# A minibinder against CbiX: substitutions across the interface

The starting design is a helical minibinder of 94 residues that rests its first two helices against the cobalamin biosynthesis protein CbiX from Acidimicrobiia. Every structure and binding outcome described here is a computational prediction, not a measurement.

Target sequence: MPEPDPSTAIVFVAHGSRADDANDAHVALAHALANRVAPAVYPAFLELAAPSIPDAIDSAVNGGATTVVVLPYFLHPGRHLREHIPEIVAAAADRHPDCDVVLGSAFGDDHALIDVLVDQVHRATDGRSAG

Starting design: SYRRQIDAYLGDLERLLKAGQVSRAHLELYASQAWRFSLAERFGGRPPPSPEAREEARRAFKAFLREAFARWDHPDAGALLEEFIRVFDEVDRQ

Modelled complex:
Amino acid sequence: MPEPDPSTAIVFVAHGSRADDANDAHVALAHALANRVAPAVYPAFLELAAPSIPDAIDSAVNGGATTVVVLPYFLHPGRHLREHIPEIVAAAADRHPDCDVVLGSAFGDDHALIDVLVDQVHRATDGRSAG
Amino acid sequence: SYRRQIDAYLGDLERLLKAGQVSRAHLELYASQAWRFSLAERFGGRPPPSPEAREEARRAFKAFLREAFARWDHPDAGALLEEFIRVFDEVDRQ
Repeated sequence: MPEPDPSTAIVFVAHGSRADDANDAHVALAHALANRVAPAVYPAFLELAAPSIPDAIDSAVNGGATTVVVLPYFLHPGRHLREHIPEIVAAAADRHPDCDVVLGSAFGDDHALIDVLVDQVHRATDGRSAG
Repeated sequence: SYRRQIDAYLGDLERLLKAGQVSRAHLELYASQAWRFSLAERFGGRPPPSPEAREEARRAFKAFLREAFARWDHPDAGALLEEFIRVFDEVDRQ
């Protein structure tokens, strides 16, 4: 486990859901991520669940972060990724002029996702190819 | 600092408690990470030098939690503290 880094924080964003188990799954994923990275990880939701993205950014800055990376856990681009989340990040950067508040790449934009999908296909078809 | 980070996590938990939105997943995340930062604060980012030092750190962390939750103005703060400590003990047992 990497040594904790108190100067950098990740705000790990899901859309949010009325289904509590979906929101809990996002928090559990944040926990798994936090065990593998040096920065603190703050789960956040765009809608329907706490904490909100602005509140999570404020918490991270209050926790001593001088860099906050907002990391969207979204599979596909849409109005939220193109407009809503960038607006929230820009507003937070204005509120915290001594902190570098930046928007990271969305999960779905990462080229490594294809490798994950290929592995899933291989596991799902493993043992069926011996014709 | 590590202490500010711990305080920020506990502040988030207090806000979630007031909103009625604390779940087991939150307790697991916050207990694990507050403990990780508490160890880093006490030992300068190095591992505890002995099992005895680690046990002393556990006692100090629990004392810190009791003091922090006691400052919360919420009728369920005491019950949440007891659940948080149970989860902490489970997480630390690995």

Binder helix 1 crosses a target strand, with Q5 and Y9 hydrogen bonding to target Y42 and the V41 backbone, respectively. Binder D12 and R15 both bond to target S59, and the following loop reaches target D24 and A50. Binder helix 2 follows the target helix from D24 to N35, setting L29 among target V27, H31 and P43. Further along, binder R36 and F37 meet the target's proline-rich N-terminus.

Each trial modifies the best design so far, called the parent. All substitutions are in the binder.

## Helix 2 and its flanking loops

Trial 1 makes Q21I/S23H/Q33W/G45H, and the variant scores far below the parent. Binder Q21, S23 and Q33 originally hydrogen bond to the target's A50 backbone, D24 and N35, respectively. The variant cannot be placed reliably, so its contacts are unknown. Disrupting these polar pairings while adding bulk is a plausible cause, but no substitution is isolated.

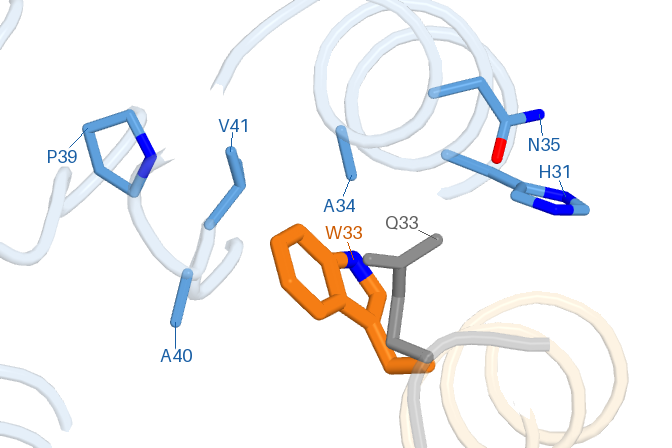
Q33W laid onto the parent's pose, with the old side chain gray, the new one orange, and target residues including H31, A34 and N35 blue. Each close-up shows one of several predicted models, with close polar atoms joined by dashes; some don't hold up in repeat predictions, and the text doesn't count them.

In trial 2, L29F/R36M is predicted to bind far more weakly, again without a dependable placement. In the parent, L29 occupies a largely nonpolar patch, while R36 bonds to the backbone of target P2, A34 and V37. A methionine side chain cannot donate those hydrogen bonds, which may explain the loss, although this trial does not separate the substitutions.

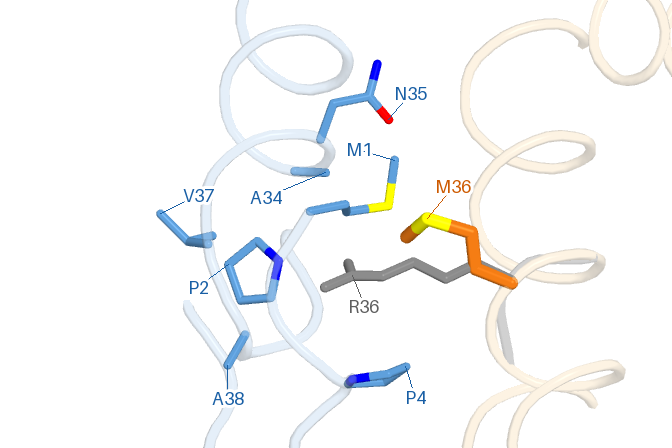
R36M overlaid on the parent's pose, near target M1, P2, P4, A34 and V37.

## Helix 1 and the surface around target S59

With D12E/D89E in trial 3, the modelled interface improves. E12 keeps the hydrogen bond that D12 makes to target S59 and also lies against target Y42 and S59. Its extra methylene probably supplies the reach to do both. Binder position 89 has no persistent target contact before or after, making D12E the likelier contributor. Both substitutions are carried forward.

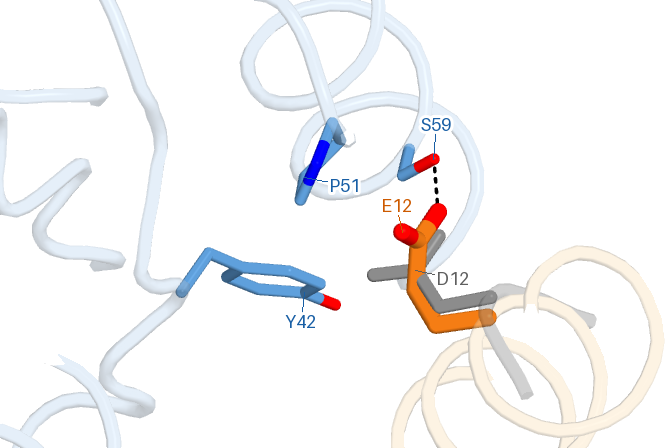
D12E beside target Y42, P51 and S59.

Trial 4, R4S/G44D, is predicted to be neutral. Serine stays against target G63 but gives up arginine's bonds to the backbone of target V61 and N62. Binder Q5 trades its packing on the strand for bonds to the backbone of target P6 and G63, possibly compensating. Binder D44, like the glycine before it, only grazes target E3. The parent is kept.

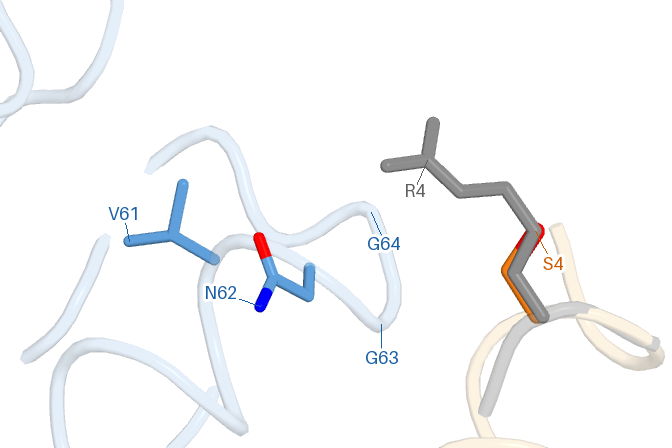
R4S next to target V61, N62, G63 and G64.

R4E/E12D, in trial 5, scores below the parent. Binder E4 loses the same backbone bonds as serine does, and D12 retains the bond to target S59 without glutamate's packing. Since removing R4 is tolerated in trial 4, the shorter residue at 12 is a reasonable suspect, though a negative charge at 4 may carry its own cost.

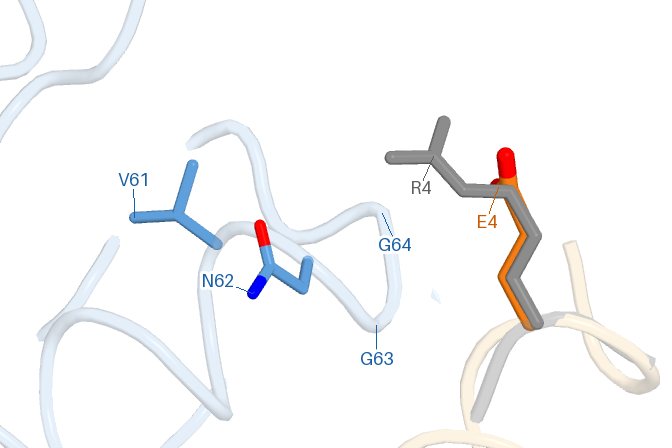
R4E alongside the target segment from V61 to G64.

## Across the paired helices and beyond the contact face

Trial 6 introduces Y9I/R15T/L29S/R36L, which is predicted to be strongly deleterious. No reliable binding arrangement emerges. The side chains of binder Y9 and R36 that bond to target backbone are gone, as are R15's long reach to target S59 and L29's hydrophobic surface. With both helices altered, the damage cannot be assigned to one site.

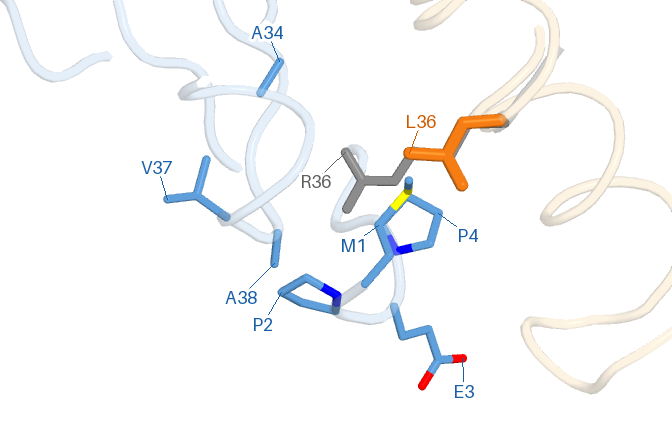
R36L superimposed on the parent's pose, among target M1, P2, P4, A34 and V37.

Under A8L/G45R in trial 7, the modelled interface deteriorates sharply. Both original residues make only marginal contact. Now L8 presses against target Y42 and S59, and R45 meets target E3, bonding to it through the binder backbone. However, binder Q5 loses its packing against target A40 and Y42 and its backbone bond to target G63. The added bulk may unseat helix 1, or the loop may need glycine's flexibility.

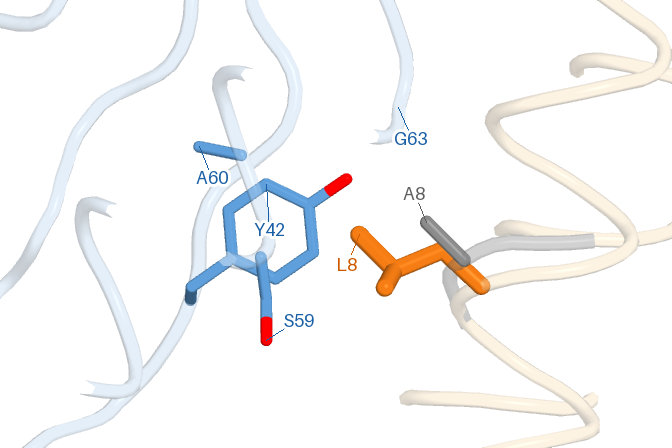
A8L facing target Y42, S59, A60 and G63.

Trial 8 combines S1E/E12F/L29M/R46E and is predicted to bind more weakly. F12 spreads onto target P51 and A56 but cannot hydrogen bond to target S59. M29 adds target A30 and V41 to its neighbours, E1 rests on target P6, and position 46 remains uninvolved. Binder R4 and Q5 also lose some contacts. The broader nonpolar coverage may fail to repay the lost hydrogen bonds, and the added negative charge may suit this acidic target poorly.

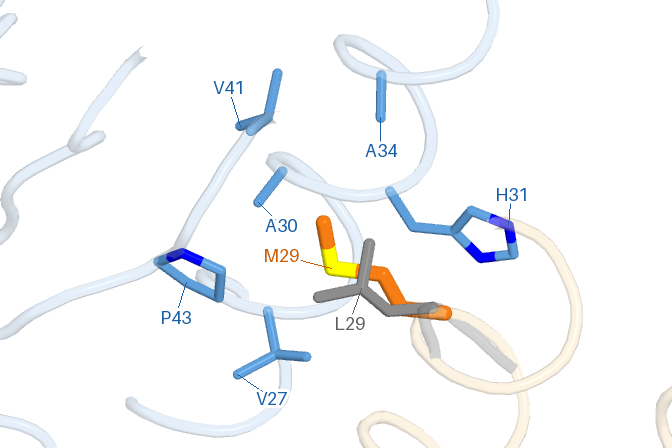
L29M surrounded by target V27, A30, H31, V41 and P43.

E67R, alone in trial 9, scores level with the parent and is not retained. Neither side chain at this helix 3 position holds a target contact. A few contacts appear elsewhere, including binder L29 against target A30, without shifting the outcome.

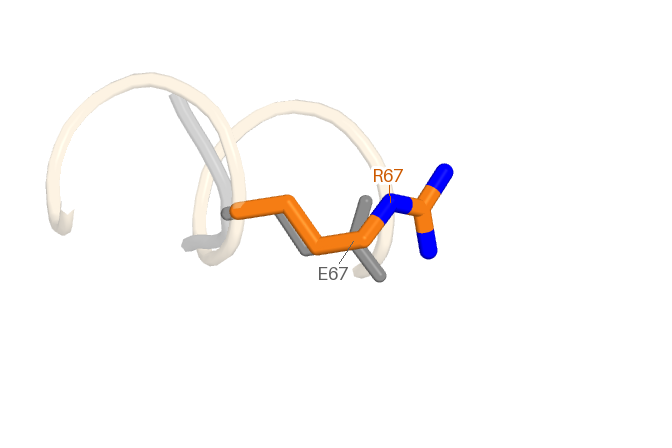
E67R, with no target residue near enough to be drawn.

## Around the target strand at Y42

In trial 10, Q5S/A8N/H26T/Y30F scores far below the parent. N8 gains hydrogen bonds to target Y42 and the S59 backbone, but S5 loses glutamine's hold on target A40, Y42 and G63. T26 nearly withdraws from target V27, and F30 loses tyrosine's faint contact with target P43. The gains at position 8 apparently cannot offset these losses, and a larger residue there may itself crowd the helix.

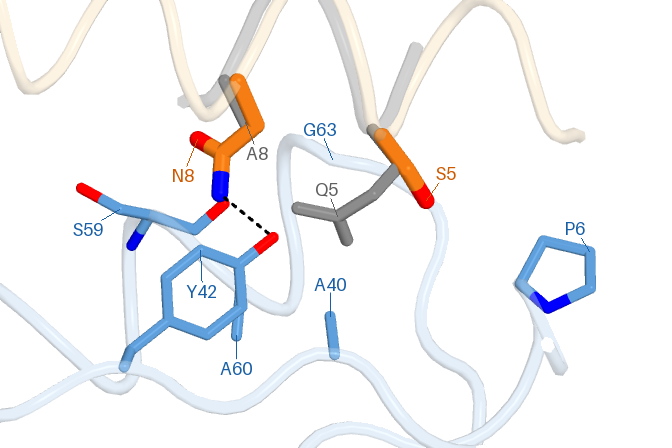
A8N and Q5S near target P6, A40, Y42, S59 and G63.

Y9W/F37H is predicted to be deleterious in trial 11. Tryptophan still covers target A40 and Y42, but it lacks tyrosine's hydroxyl, and the bond to the target V41 backbone disappears. The smaller, more polar H37 keeps target P4 while losing P6 and A40. Binder Q5 and E12 also stop packing against target Y42. Either substitution could account for the decline.

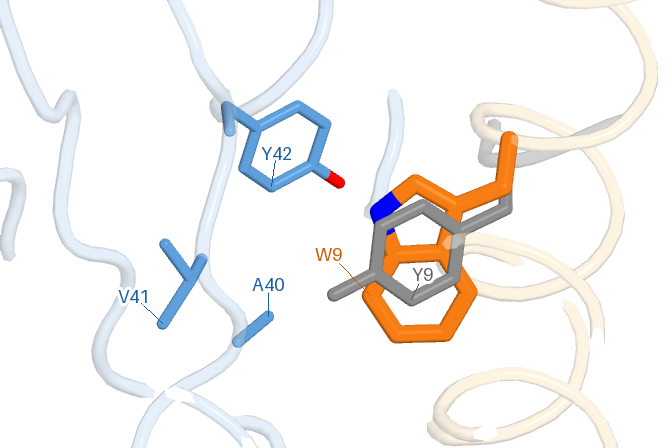
Y9W against target A40, V41 and Y42.

## The patch at target H31 and the polar edge

Trial 12 makes L29F alone, and the design is predicted to bind more tightly. The ring keeps leucine's contacts with target V27, H31 and P43 and extends to A30, suggesting that a broad, flat side chain fills this patch better. Binder Y2 also gains a bond to the target P4 backbone. L29F joins the parent, and in hindsight R36M becomes the likely cause of the result in trial 2.

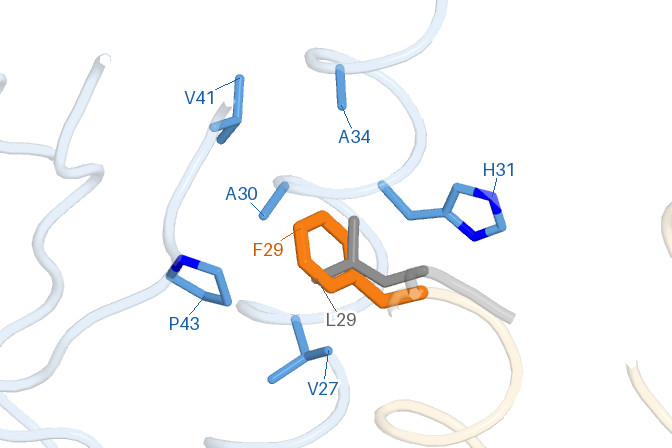
L29F within the patch formed by target V27, A30, H31 and P43.

R15Q in trial 13 is predicted to be neutral, and the parent stays. The shorter glutamine no longer reaches target S59, and binder Y2 loses its bonds to target E3 and P4. Binder E12 still bonds to that serine, which may make the arginine dispensable.

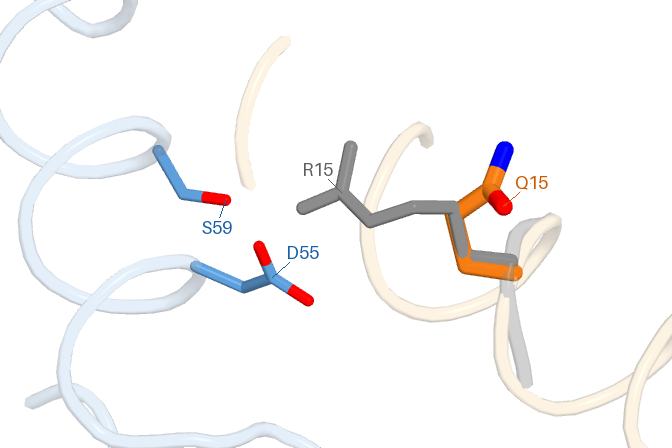
R15Q near target D55 and S59.

With F29I in trial 14, the modelled interface deteriorates greatly. Isoleucine touches target A30, H31 and P43 but loses V27, and binder Y2's bond to the target P4 backbone also goes. Hydrophobicity alone appears insufficient here. A side chain that branches close to the backbone probably cannot span the patch as leucine and phenylalanine do.

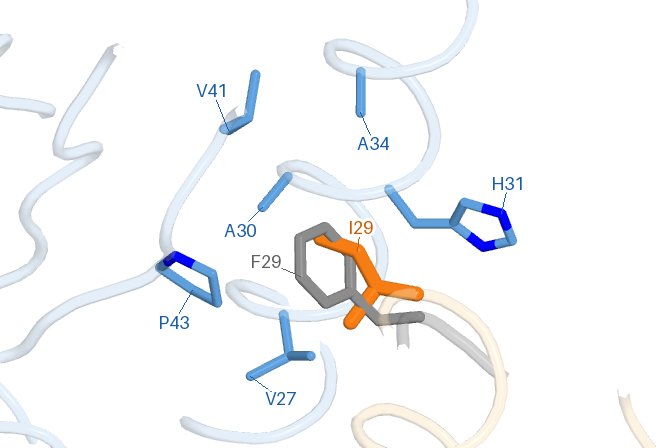
F29I amid target V27, A30, H31 and P43.

## The target's N-terminus and the length of helix 2

Trial 15, Q5R/R15G/S23T/H26A, scores below the parent. R5 turns to the backbone of target D5 and P6, abandoning glutamine's contacts with target Y42. T23 preserves the bond to target D24, whereas G15 loses target S59 and A26 scarcely reaches target V27. Binder Q33 also releases target A34 and N35. These losses may add up, and glycine could further destabilize helix 1.

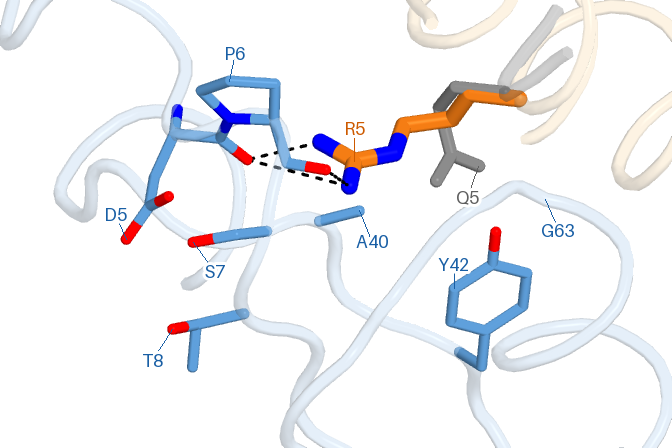
Q5R among target D5, P6, A40, Y42 and G63.

The R36F/F37M variant of trial 16 is predicted to bind much more weakly. F36 retains only target M1, forfeiting all of arginine's backbone bonds, and M37 merely brushes target P4 and A40. Binder R4 and Q5 lose hydrogen bonds as well. Together with trials 2 and 6, this suggests that R36 ties the target's N-terminus to the end of the neighbouring target helix, something a nonpolar replacement cannot do.

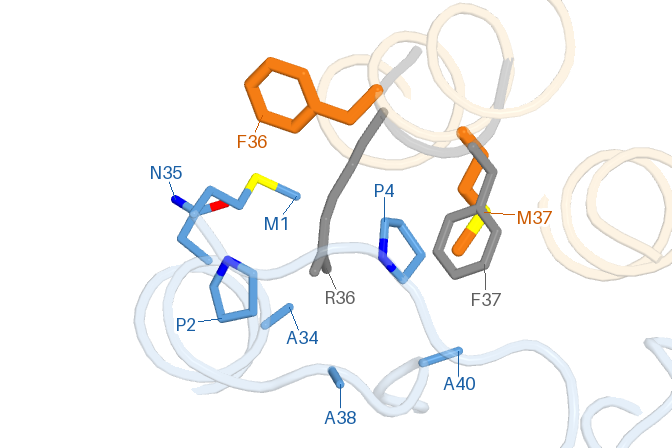
R36F and F37M beside target M1, P2, P4, A34 and A40.

Trial 17 brings A8R/S23G/E28T/F29V, predicted to be severely deleterious. The complex is too uncertain for new contacts to be read. Valine shares isoleucine's branching and is smaller still, so it probably covers target V27 and its neighbours poorly. The variant also removes the hydroxyl that bonds to target D24, enlarges position 8 and adds a threonine, a weak helix former, to helix 2. Any of these could contribute.

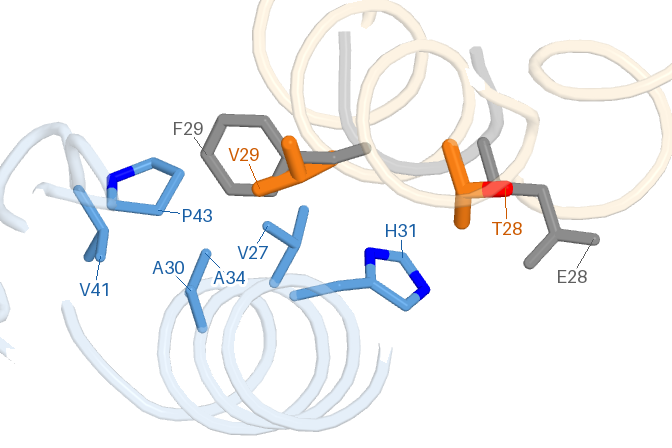
F29V and E28T opposite target V27, A30, H31 and P43.

Y2Q/G45I scores below the parent in trial 18. Binder Y2 lies against target P4 and P6 and bonds to target E3 and the P4 backbone, while Q2 keeps none of this. I45 gains contact with target E3, but binder Q5 loses its contact with target A40 and its bond to G63. Aromatic rings pair well with prolines, so losing the tyrosine is a plausible cause, though replacing the loop glycine may matter too.

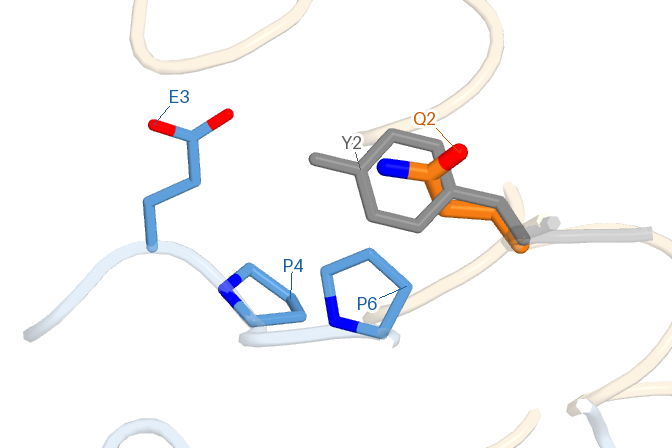
Y2Q next to target E3, P4 and P6.

In trial 19, H26R/W35F/P51A/W72F is predicted to be beneficial, and all four substitutions are kept. Where H26 only rests against target V27, R26 keeps that contact and adds a salt bridge to target D24 and a bond to the target A50 backbone. Arginine's aliphatic stem and charged tip suit this mixed surface. Binder Q21 also settles against target A50, while Y2 loses its bond to target E3. The other substituted positions have no lasting target contact, so H26R is the likeliest contributor, although it is not tested alone.

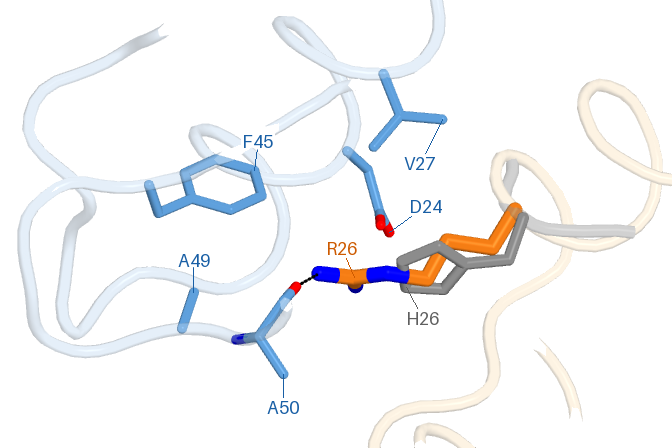
H26R among target D24, V27, F45, A49 and A50.

## The whole interface

The best design is the product of trial 19. It carries D12E/H26R/L29F/W35F/P51A/W72F/D89E and scores far above the starting design, with a confidently predicted interface.

Final sequence: SYRRQIDAYLGELERLLKAGQVSRARLEFYASQAFRFSLAERFGGRPPPSAEAREEARRAFKAFLREAFARFDHPDAGALLEEFIRVFEEVDRQ

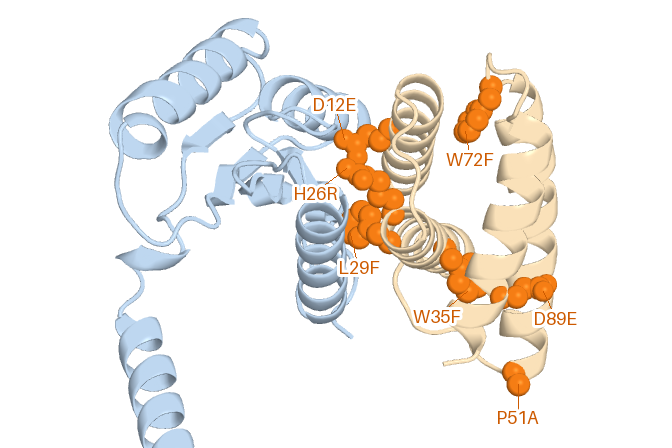
The final complex, with the target pale blue, the binder pale orange and the side chains that differ from the start as orange spheres.

The predictions favor a binder with an aromatic centre flanked by long polar side chains. At binder position 29, phenylalanine does best across target V27, A30, H31 and P43. On either side, the models favor arginine at 26 to reach target D24 and A50, and arginine at 36 to donate hydrogen bonds to exposed target backbone. Along helix 1, they favor Q5, Y9 and E12, which combine packing around target Y42 with hydrogen bonds. Aromatic residues at binder positions 2 and 37 suit the target's N-terminal prolines. Apart from position 29, these preferences are inferred from combined substitutions.

Serine at binder position 4, glutamine at 15, aspartate at 44 and arginine at 67 appear tolerated. The predictions disfavor isoleucine and probably valine at 29, along with variants that place a nonpolar residue at 36, shorten 26, enlarge A8 or replace G45. Extra contact surface is not predicted to help when it displaces the existing network around target Y42 and S59.